Reshaping a nanobody against Spiroplasma thioredoxin

The target was thioredoxin from Spiroplasma, a small redox protein. The site covered its Trp-Cys-Gly-Pro-Cys motif and neighboring loops and helices.

Target sequence: MHNESKIKHINSITEVDQLLNSGKITVIDFSAEWCGPCKMLGPRFEKVANDTKHNNINFIKIDVDSAKELANKYEIQSIPTLIYFNKKGKEVKKTFGLVAEKDINNIIEEIEKEK

Starting nanobody: EVQLVESGGGLVQPGGSLRLSCAASGFTDIKRSSIHWVRRAPGKGEELVARFFVYIGYTYYADSVKGRFTISADISKNTAYLQMNSLRVEDTAVYYCARRPLEAWGPGDPDAPLHWGQGTLVTVSS

Predicted starting complex, target first:
Amino acid sequence: MHNESKIKHINSITEVDQLLNSGKITVIDFSAEWCGPCKMLGPRFEKVANDTKHNNINFIKIDVDSAKELANKYEIQSIPTLIYFNKKGKEVKKTFGLVAEKDINNIIEEIEKEK
Amino acid sequence: EVQLVESGGGLVQPGGSLRLSCAASGFTDIKRSSIHWVRRAPGKGEELVARFFVYIGYTYYADSVKGRFTISADISKNTAYLQMNSLRVEDTAVYYCARRPLEAWGPGDPDAPLHWGQGTLVTVSS
């Protein structure tokens, strides 16, 4: 039985731009494999991404080691960083450091209330 | 118990150059850190001069110093540097080196350094 993850692992600016133009909310996790707090955030982000109420949301994970151009473009200053984009592809929220699953859900719910 | 030590300040004429050093000691690891150079001049608040995210490899400079200052690091010596060229009188300030780990365990201002040196004075005058 395949375990499907809804998280897209992306290292291309073009692919990110395509998802931002998809008409869906997008949430990006910038992280690295050596990063302790990133390792703790990972399961929380996975659980949020796999919740069926979020089937129409793009969840992206970007490894800053393999995608330095993306880390530079979004001016990543610490990891983990979560960046939230509305359905129009506009950045509306950014969080720094380890966050609770509840906080991720609350931010998504706020964005879903936008037109 | 100071973990960051700045050196290299002094008196220099306009147009001159100085290199500031920021040596990290003890268990402080600059490799997985951002290193900040911040200056404070009389009559002005603190100004972020330069920031270097050592592991990721990208830099930020204040507009007032772009093209004149270069931040760098020697990981093997656990030391960061600020090369200051074409110095101007308005660059006169106490320069502080500061550090923030790239890993962020909790909320906080990612632009705020967590550990500071004691500063080194740079005076630019004729």
């Amino acid at each position: 039985m395949h375990n499907e993850s809804k998280i897209k692992h992306i290292n291309s600016i073009t692919e990110v731009d395509q998802l931002l133009n998809s008409g869906k909310i997008t949430v990006i996790d910038f992280s690295a494999e050596w990063c302790g707090p990133c390792k703790m955030l990972g399961p929380r982000f996975e659980k949020v991404a796999n919740d069926t109420k979020h089937n129409n949301i793009n969840f992206i994970k970007i490894d800053v080691d393999s995608a330095k151009e993306l880390a530079n473009k979004y001016e990543i200053q610490s990891i983990p960083t979560l960046i939230y984009f509305n359905k129009k592809g506009k950045e509306v929220k950014k969080t720094f450091g380890l966050v609770a699953e509840k906080d991720i859900n609350n931010i998504i719910e706020e964005i879903e209330k936008e037109k | 118990e100071v973990q960051l030590v700045e050196s290299g300040g002094g008196l220099v004429q306009p147009g001159g150059s100085l290199r500031l050093s920021c040596a990290a000691s003890g268990f402080t690891d600059i490799k997985r850190s951002s290193i900040h150079w911040v200056r404070r001049a009389p009559g002005k608040g603190e100004e972020l001069v330069a920031r270097f995210f050592v592991y990721i490899g990208y830099t930020y400079y204040a507009d007032s110093v772009k093209g004149r200052f270069t931040i760098s690091a020697d990981i093997s010596k656990n030391t960061a540097y600020l090369q200051m060229n074409s110095l101007r009188v308005e660059d006169t300030a106490v320069y502080y080196c500061a550090r923030r780990p790239l890993e962020a365990w909790g909320p906080g201002d990612p632009d705020a350094p967590l550990h500071w040196g004691q500063g080194t004075l740079v005076t630019v005058s004729s």

Every structure and outcome here was computed, and none was measured. Numbering is sequential along each chain, not an antibody scheme. Replaced residues always belong to the binder, and the partners they touch belong to the target. Each mutant was built on the incumbent, the best design so far.

Mutant 1 put serine in place of Gly106 and leucine in place of Pro110, both in CDR3. The glycine had grazed Phe96, Gly97 and Leu98, and the proline had rested on Phe96. The pair won on predicted affinity and became the incumbent. Leu110 reached Ser78 as well as Phe96, and binder Trp105 gained packing and a backbone hydrogen bond with Leu98, perhaps outweighing the packing lost by binder Leu102.

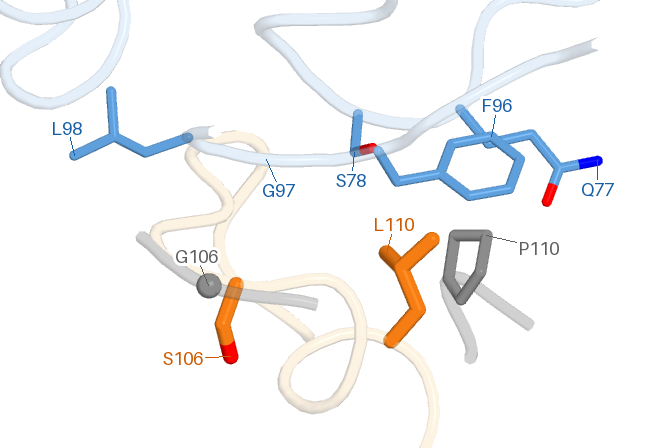
Leucine in place of Pro110 and serine in place of Gly106 (old side chains gray, new orange), with target Ser78, Phe96 and Leu98 in blue. In every panel, a dashed line is a polar contact in that particular model; only those that persist from model to model count as bonds in the text.

Mutant 2 carried arginine in place of CDR2's Tyr58, which had lain against Glu75 and Gln77, and glycine in place of Trp105, which had covered Gly36, Pro37, Met40 and Leu98. Predicted recognition of the target was poorer. Arg58 hydrogen-bonded to Asn72, but Gly105 left the nonpolar patch almost bare, probably the greater cost.

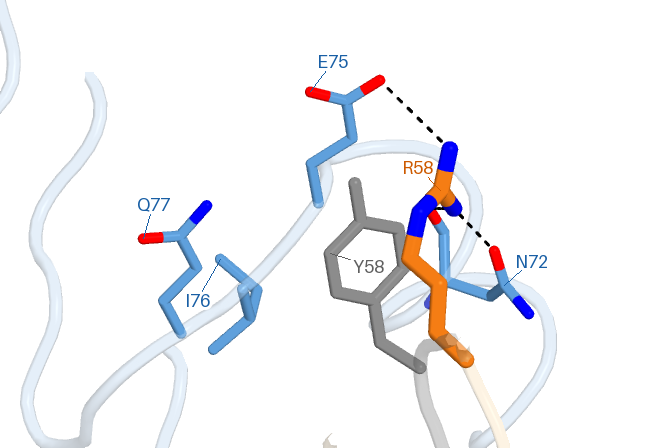
Arginine in place of Tyr58, beside target Asn72, Glu75 and Gln77.

Mutant 3 tried asparagine in place of Tyr58 and isoleucine in place of CDR3's Leu102, whose backbone had bonded to Ile79. These likely left complex formation unaffected. Ile102 kept that bond and touched Trp34, Ser78 and Ile79, while Asn58 traded the tyrosine's contacts for Asn72 and the Ile76 backbone. Gains and losses may have cancelled.

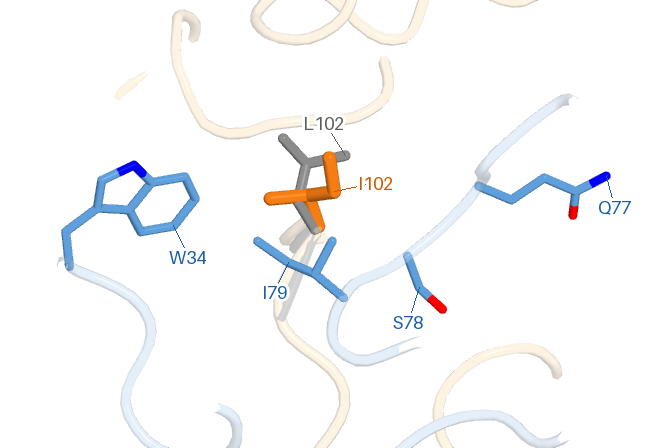
Isoleucine in place of Leu102, near target Trp34, Ser78 and Ile79.

Mutant 4 had valine in place of Leu102, beside Ile79, and isoleucine in place of Trp105, over the Pro37 patch. Modelled binding worsened sharply. Val102 met Trp34, but Ile105 retained only the backbone bond to Leu98, suggesting that a branched hydrophobic group could not stand in for a broad ring.

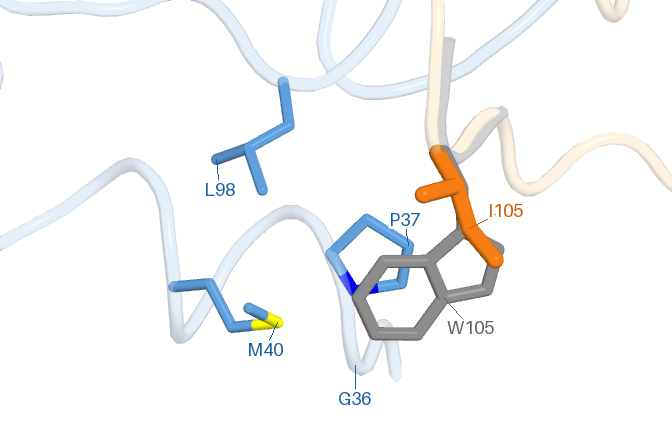
Isoleucine in place of Trp105, with target Pro37, Met40 and Leu98.

Mutant 5 put leucine in place of both Ile56, a CDR2 contact of Ile76, and the patch-covering Trp105. The predicted complex was looser than the incumbent's. Leu56 shifted to Val64, and binder Tyr55 lost its backbone bond to Lys68. Leu105 packed against Pro37 alone, again pointing to inadequate coverage.

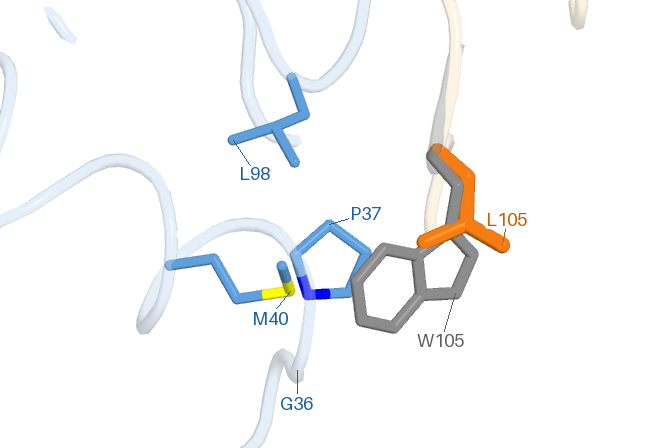
Leucine in place of Trp105, facing target Gly36, Pro37 and Met40.

Mutant 6 combined leucine in place of Trp105 with methionine in place of Glu103, which had touched Trp34, Cys35 and Pro37 and hydrogen-bonded to the Gly36 backbone. The computed effect on binding was severely detrimental. No reliable pose emerged, so contacts could not explain the loss.

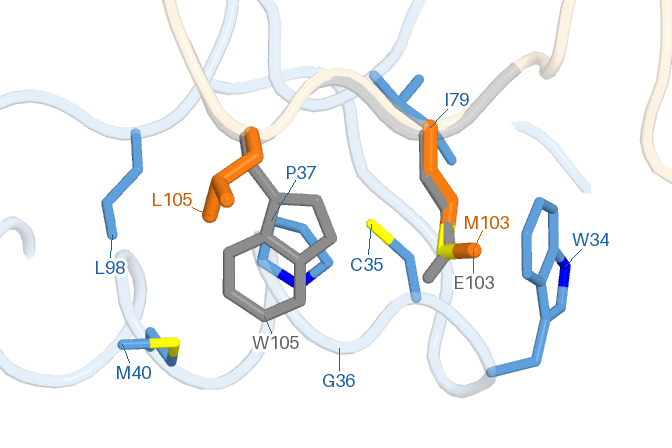
Methionine in place of Glu103 and leucine in place of Trp105, with target Trp34, Pro37 and Met40.

Mutant 7 introduced tyrosine in place of Ile56, next to Ile76, and valine in place of Glu103, against the redox motif. It tied with the incumbent on predicted affinity. Tyr56 added Val64 and Ala71, while Val103 preserved the glutamate's packing without its hydrogen bond. That bond seemed dispensable, at least with extra packing elsewhere.

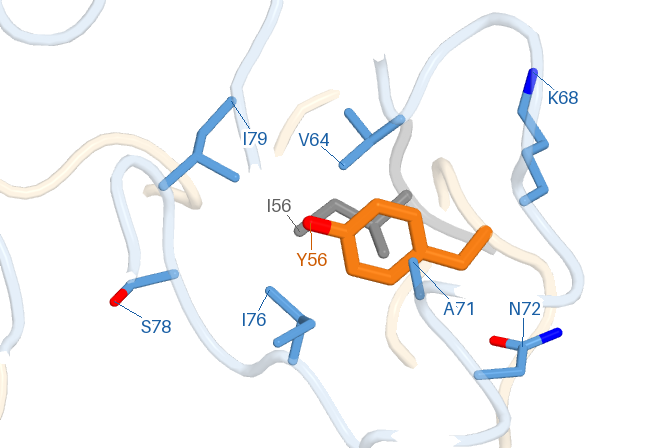
Tyrosine in place of Ile56, among target Val64, Ala71 and Ile76.

Mutant 8 used valine in place of Ile56 and serine in place of Trp105, shrinking the side chains on Ile76 and the Pro37 patch. Recognition was predicted to be poorer. Val56 touched Ala71, Ser105 kept only its backbone bond, and binder Glu103 lost its hold on Trp34 and Gly36. A small polar group probably suited the patch poorly.

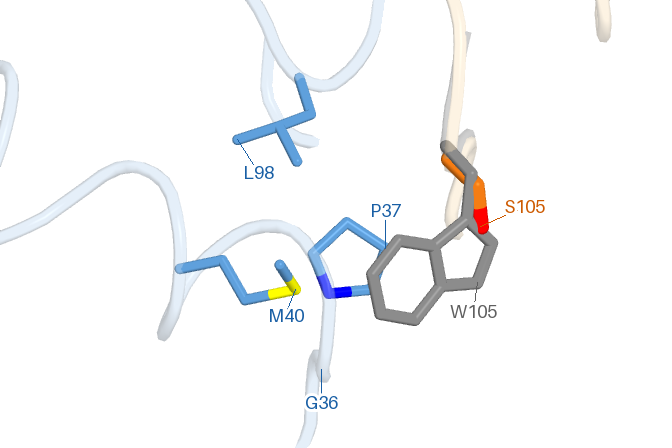
Serine in place of Trp105, near target Pro37, Met40 and Leu98.

Mutant 9 had lysine in place of Tyr55 and glutamine in place of the lightly engaged Ser106. The tyrosine had leaned on Trp34, Val64 and Asp65, also hydrogen-bonding to the last. The pair was predicted to disfavor complex formation strongly. There was no dependable pose, although losing a well-packed ring seemed the likelier cause.

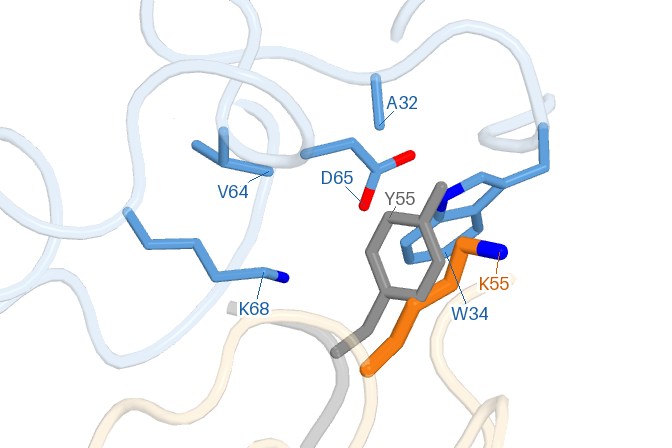
Lysine in place of Tyr55, with target Trp34, Val64 and Asp65.

Mutant 10 put phenylalanine in place of Tyr55, removing the hydroxyl near Asp65, and valine in place of Leu102, Ile79's backbone partner. Modelled binding improved, and both replacements were carried forward. Phe55 exchanged Asp65 for Ile79, Val102 touched Trp34, and binder Arg32 and Ile56 gained hydrogen bonds to Trp34 and Asn72, respectively. A snugger nonpolar cluster around target Trp34 may have been responsible.

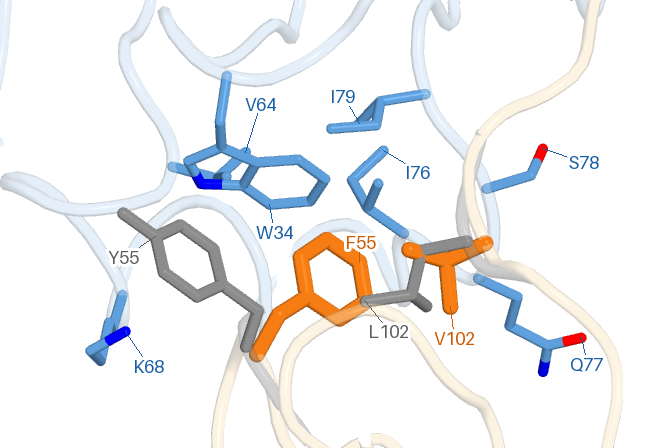
Phenylalanine in place of Tyr55 and valine in place of Leu102, with target Trp34, Val64 and Ile79.

Mutant 11 tried threonine in place of Ile56, by then touching Ala71 and Asn72, and phenylalanine in place of Ser106, near Phe96. The predicted complex was about as tight as the incumbent's. Thr56 added a hydrogen bond to Asn72 and Phe106 only skimmed the surface, suggesting two tolerant positions.

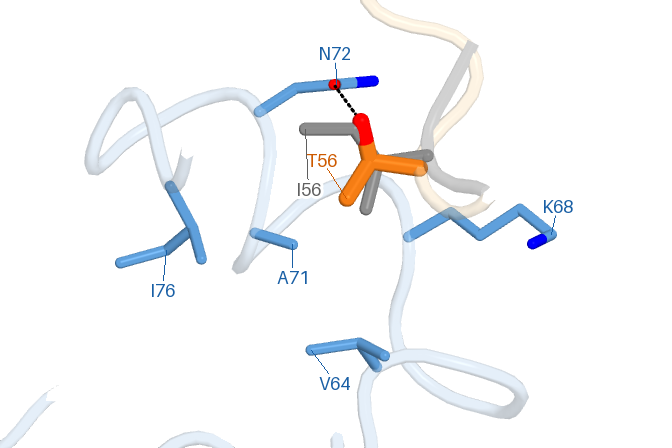
Threonine in place of Ile56, beside target Ala71 and Asn72.

Mutant 12 carried tyrosine in place of Val102 and phenylalanine in place of Ala104. Both old residues had paired with the Ile79 backbone. The expected effect on binding was highly detrimental. No trustworthy pose resulted; two bulky rings may have prevented the close approach that backbone pairing requires.

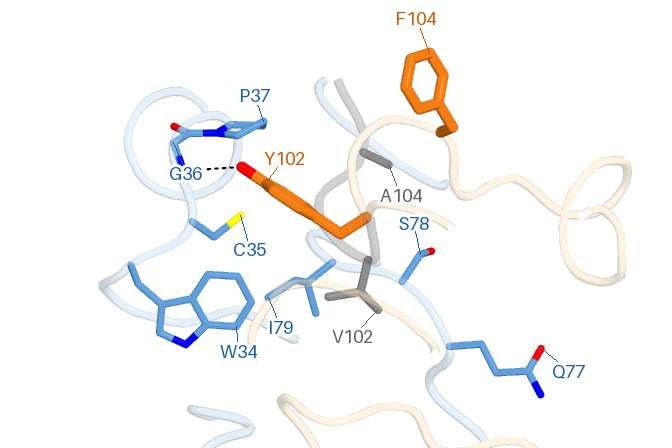
Tyrosine in place of Val102 and phenylalanine in place of Ala104, with target Trp34, Pro37 and Ile79.

Mutant 13 had glutamate in place of Val102, which had touched Trp34, and asparagine in place of Pro107, which had brushed Phe96. It lost heavily on predicted affinity. Its pose was uncertain, but burying a charge or loosening the loop could have contributed.

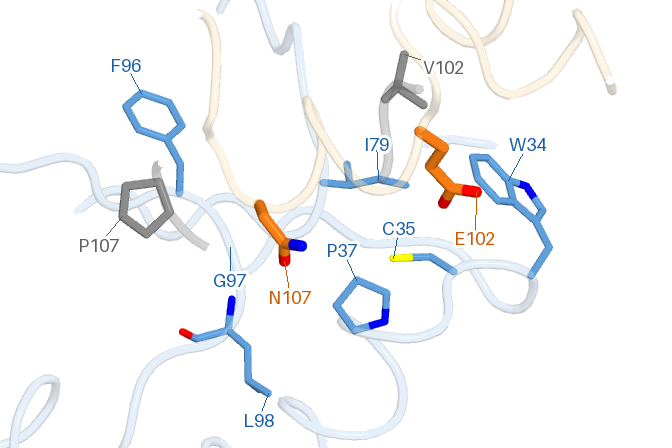
Glutamate in place of Val102 and asparagine in place of Pro107, overlaid on the incumbent's pose near target Trp34, Ile79 and Phe96.

Mutant 14 put phenylalanine in place of Trp105, on the Pro37 patch, and tryptophan in place of Leu110, on Ser78 and Phe96. Computed recognition was intact. Trp110 kept Phe96, and Phe105 still spanned Pro37 and Met40, so a smaller aromatic ring apparently sufficed.

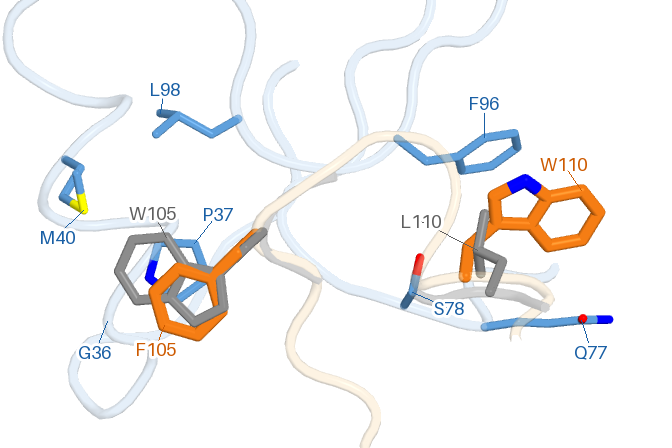
Phenylalanine in place of Trp105 and tryptophan in place of Leu110, with target Pro37, Met40 and Phe96.

Mutant 15 introduced leucine in place of Phe53, which had rested on Gln77, and arginine in place of Tyr58, by then only grazing Asn72. The pair was predicted to favor complex formation and became the incumbent. Leu53 kept Gln77, Arg58 bonded to the Asn72 backbone, and binder Arg51 gained a hydrogen bond to Gln77. This polar edge plausibly rewarded the added donors.

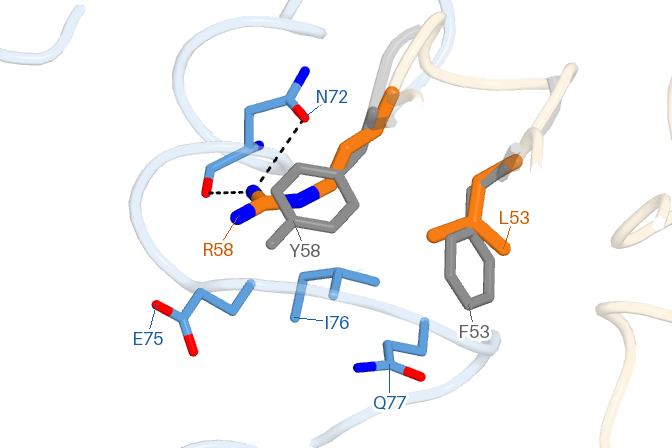
Arginine in place of Tyr58 and leucine in place of Phe53, near target Asn72 and Gln77.

Mutant 16 used glycine in place of Trp105 and proline in place of Leu110, altering the residues on the Pro37 patch and Phe96. Modelled binding became far worse. Pro110 still met Phe96, but Gly105 scarcely reached the target and binder Glu103 lost Pro37. A new backbone bond from binder Gly108 to Phe96 apparently could not offset the missing ring.

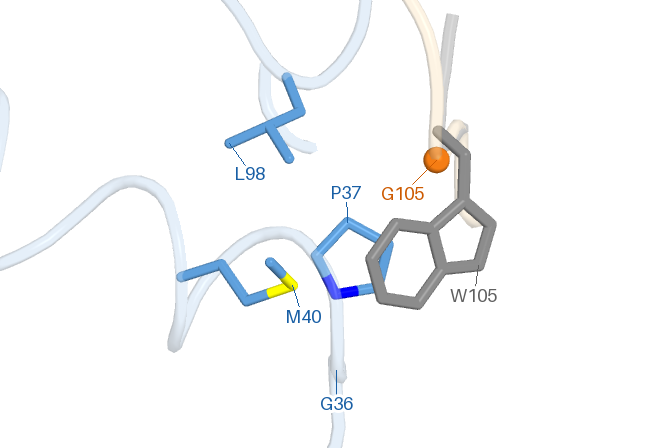
Glycine in place of Trp105, opposite target Pro37, Met40 and Leu98.

Mutant 17 had arginine in place of CDR1's Lys31, which had formed a salt bridge with Asp65, and tyrosine in place of Trp105. The predicted complex was about as tight as the incumbent's. Arg31 traded the bridge for packing on Trp34, while Tyr105 held Pro37 and Met40, consistent with an aromatic preference there.

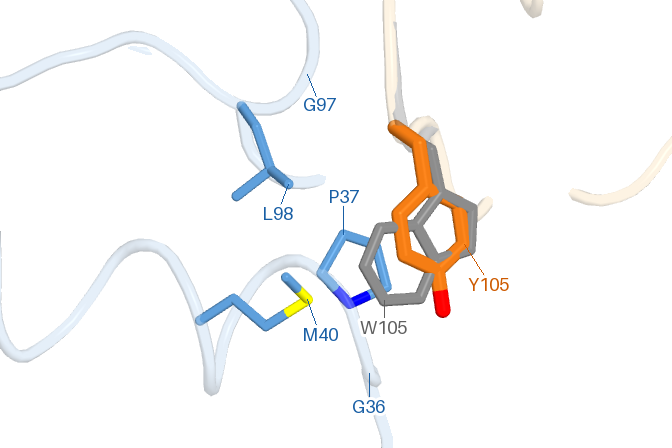
Tyrosine in place of Trp105, with target Pro37, Met40 and Leu98.

The best design was mutant 15, predicted to bind far better than the starting nanobody. It had accumulated Leu53, Phe55, Arg58, Val102, Ser106 and Leu110.

Final sequence: EVQLVESGGGLVQPGGSLRLSCAASGFTDIKRSSIHWVRRAPGKGEELVARFLVFIGRTYYADSVKGRFTISADISKNTAYLQMNSLRVEDTAVYYCARRPVEAWSPGDLDAPLHWGQGTLVTVSS

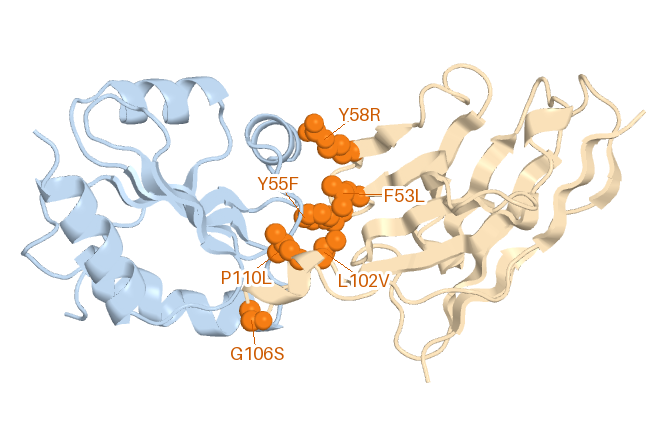
The final complex, with the target pale blue, the binder pale orange and side chains that differ from the start as orange spheres.

Because replacements came in pairs, individual preferences remain inferences. Most consistently, the predictions favored an aromatic ring at binder position 105, spanning target Pro37 and Met40. They also favored a compact CDR3 stretch paired with the target's Ile79 backbone, with an aliphatic residue at 102 and alanine retained at 104. A ring at binder 55 suited target Trp34 and Val64, and leucine at 53 with arginine at 58 suited the polar edge at Gln77 and Asn72. Binder positions 56, 103, 106 and 110 tolerated some variety. The predictions argued against nonaromatic residues at 105 and, less certainly, against lysine at 55, glutamate at 102, or bulky rings at 102 and 104.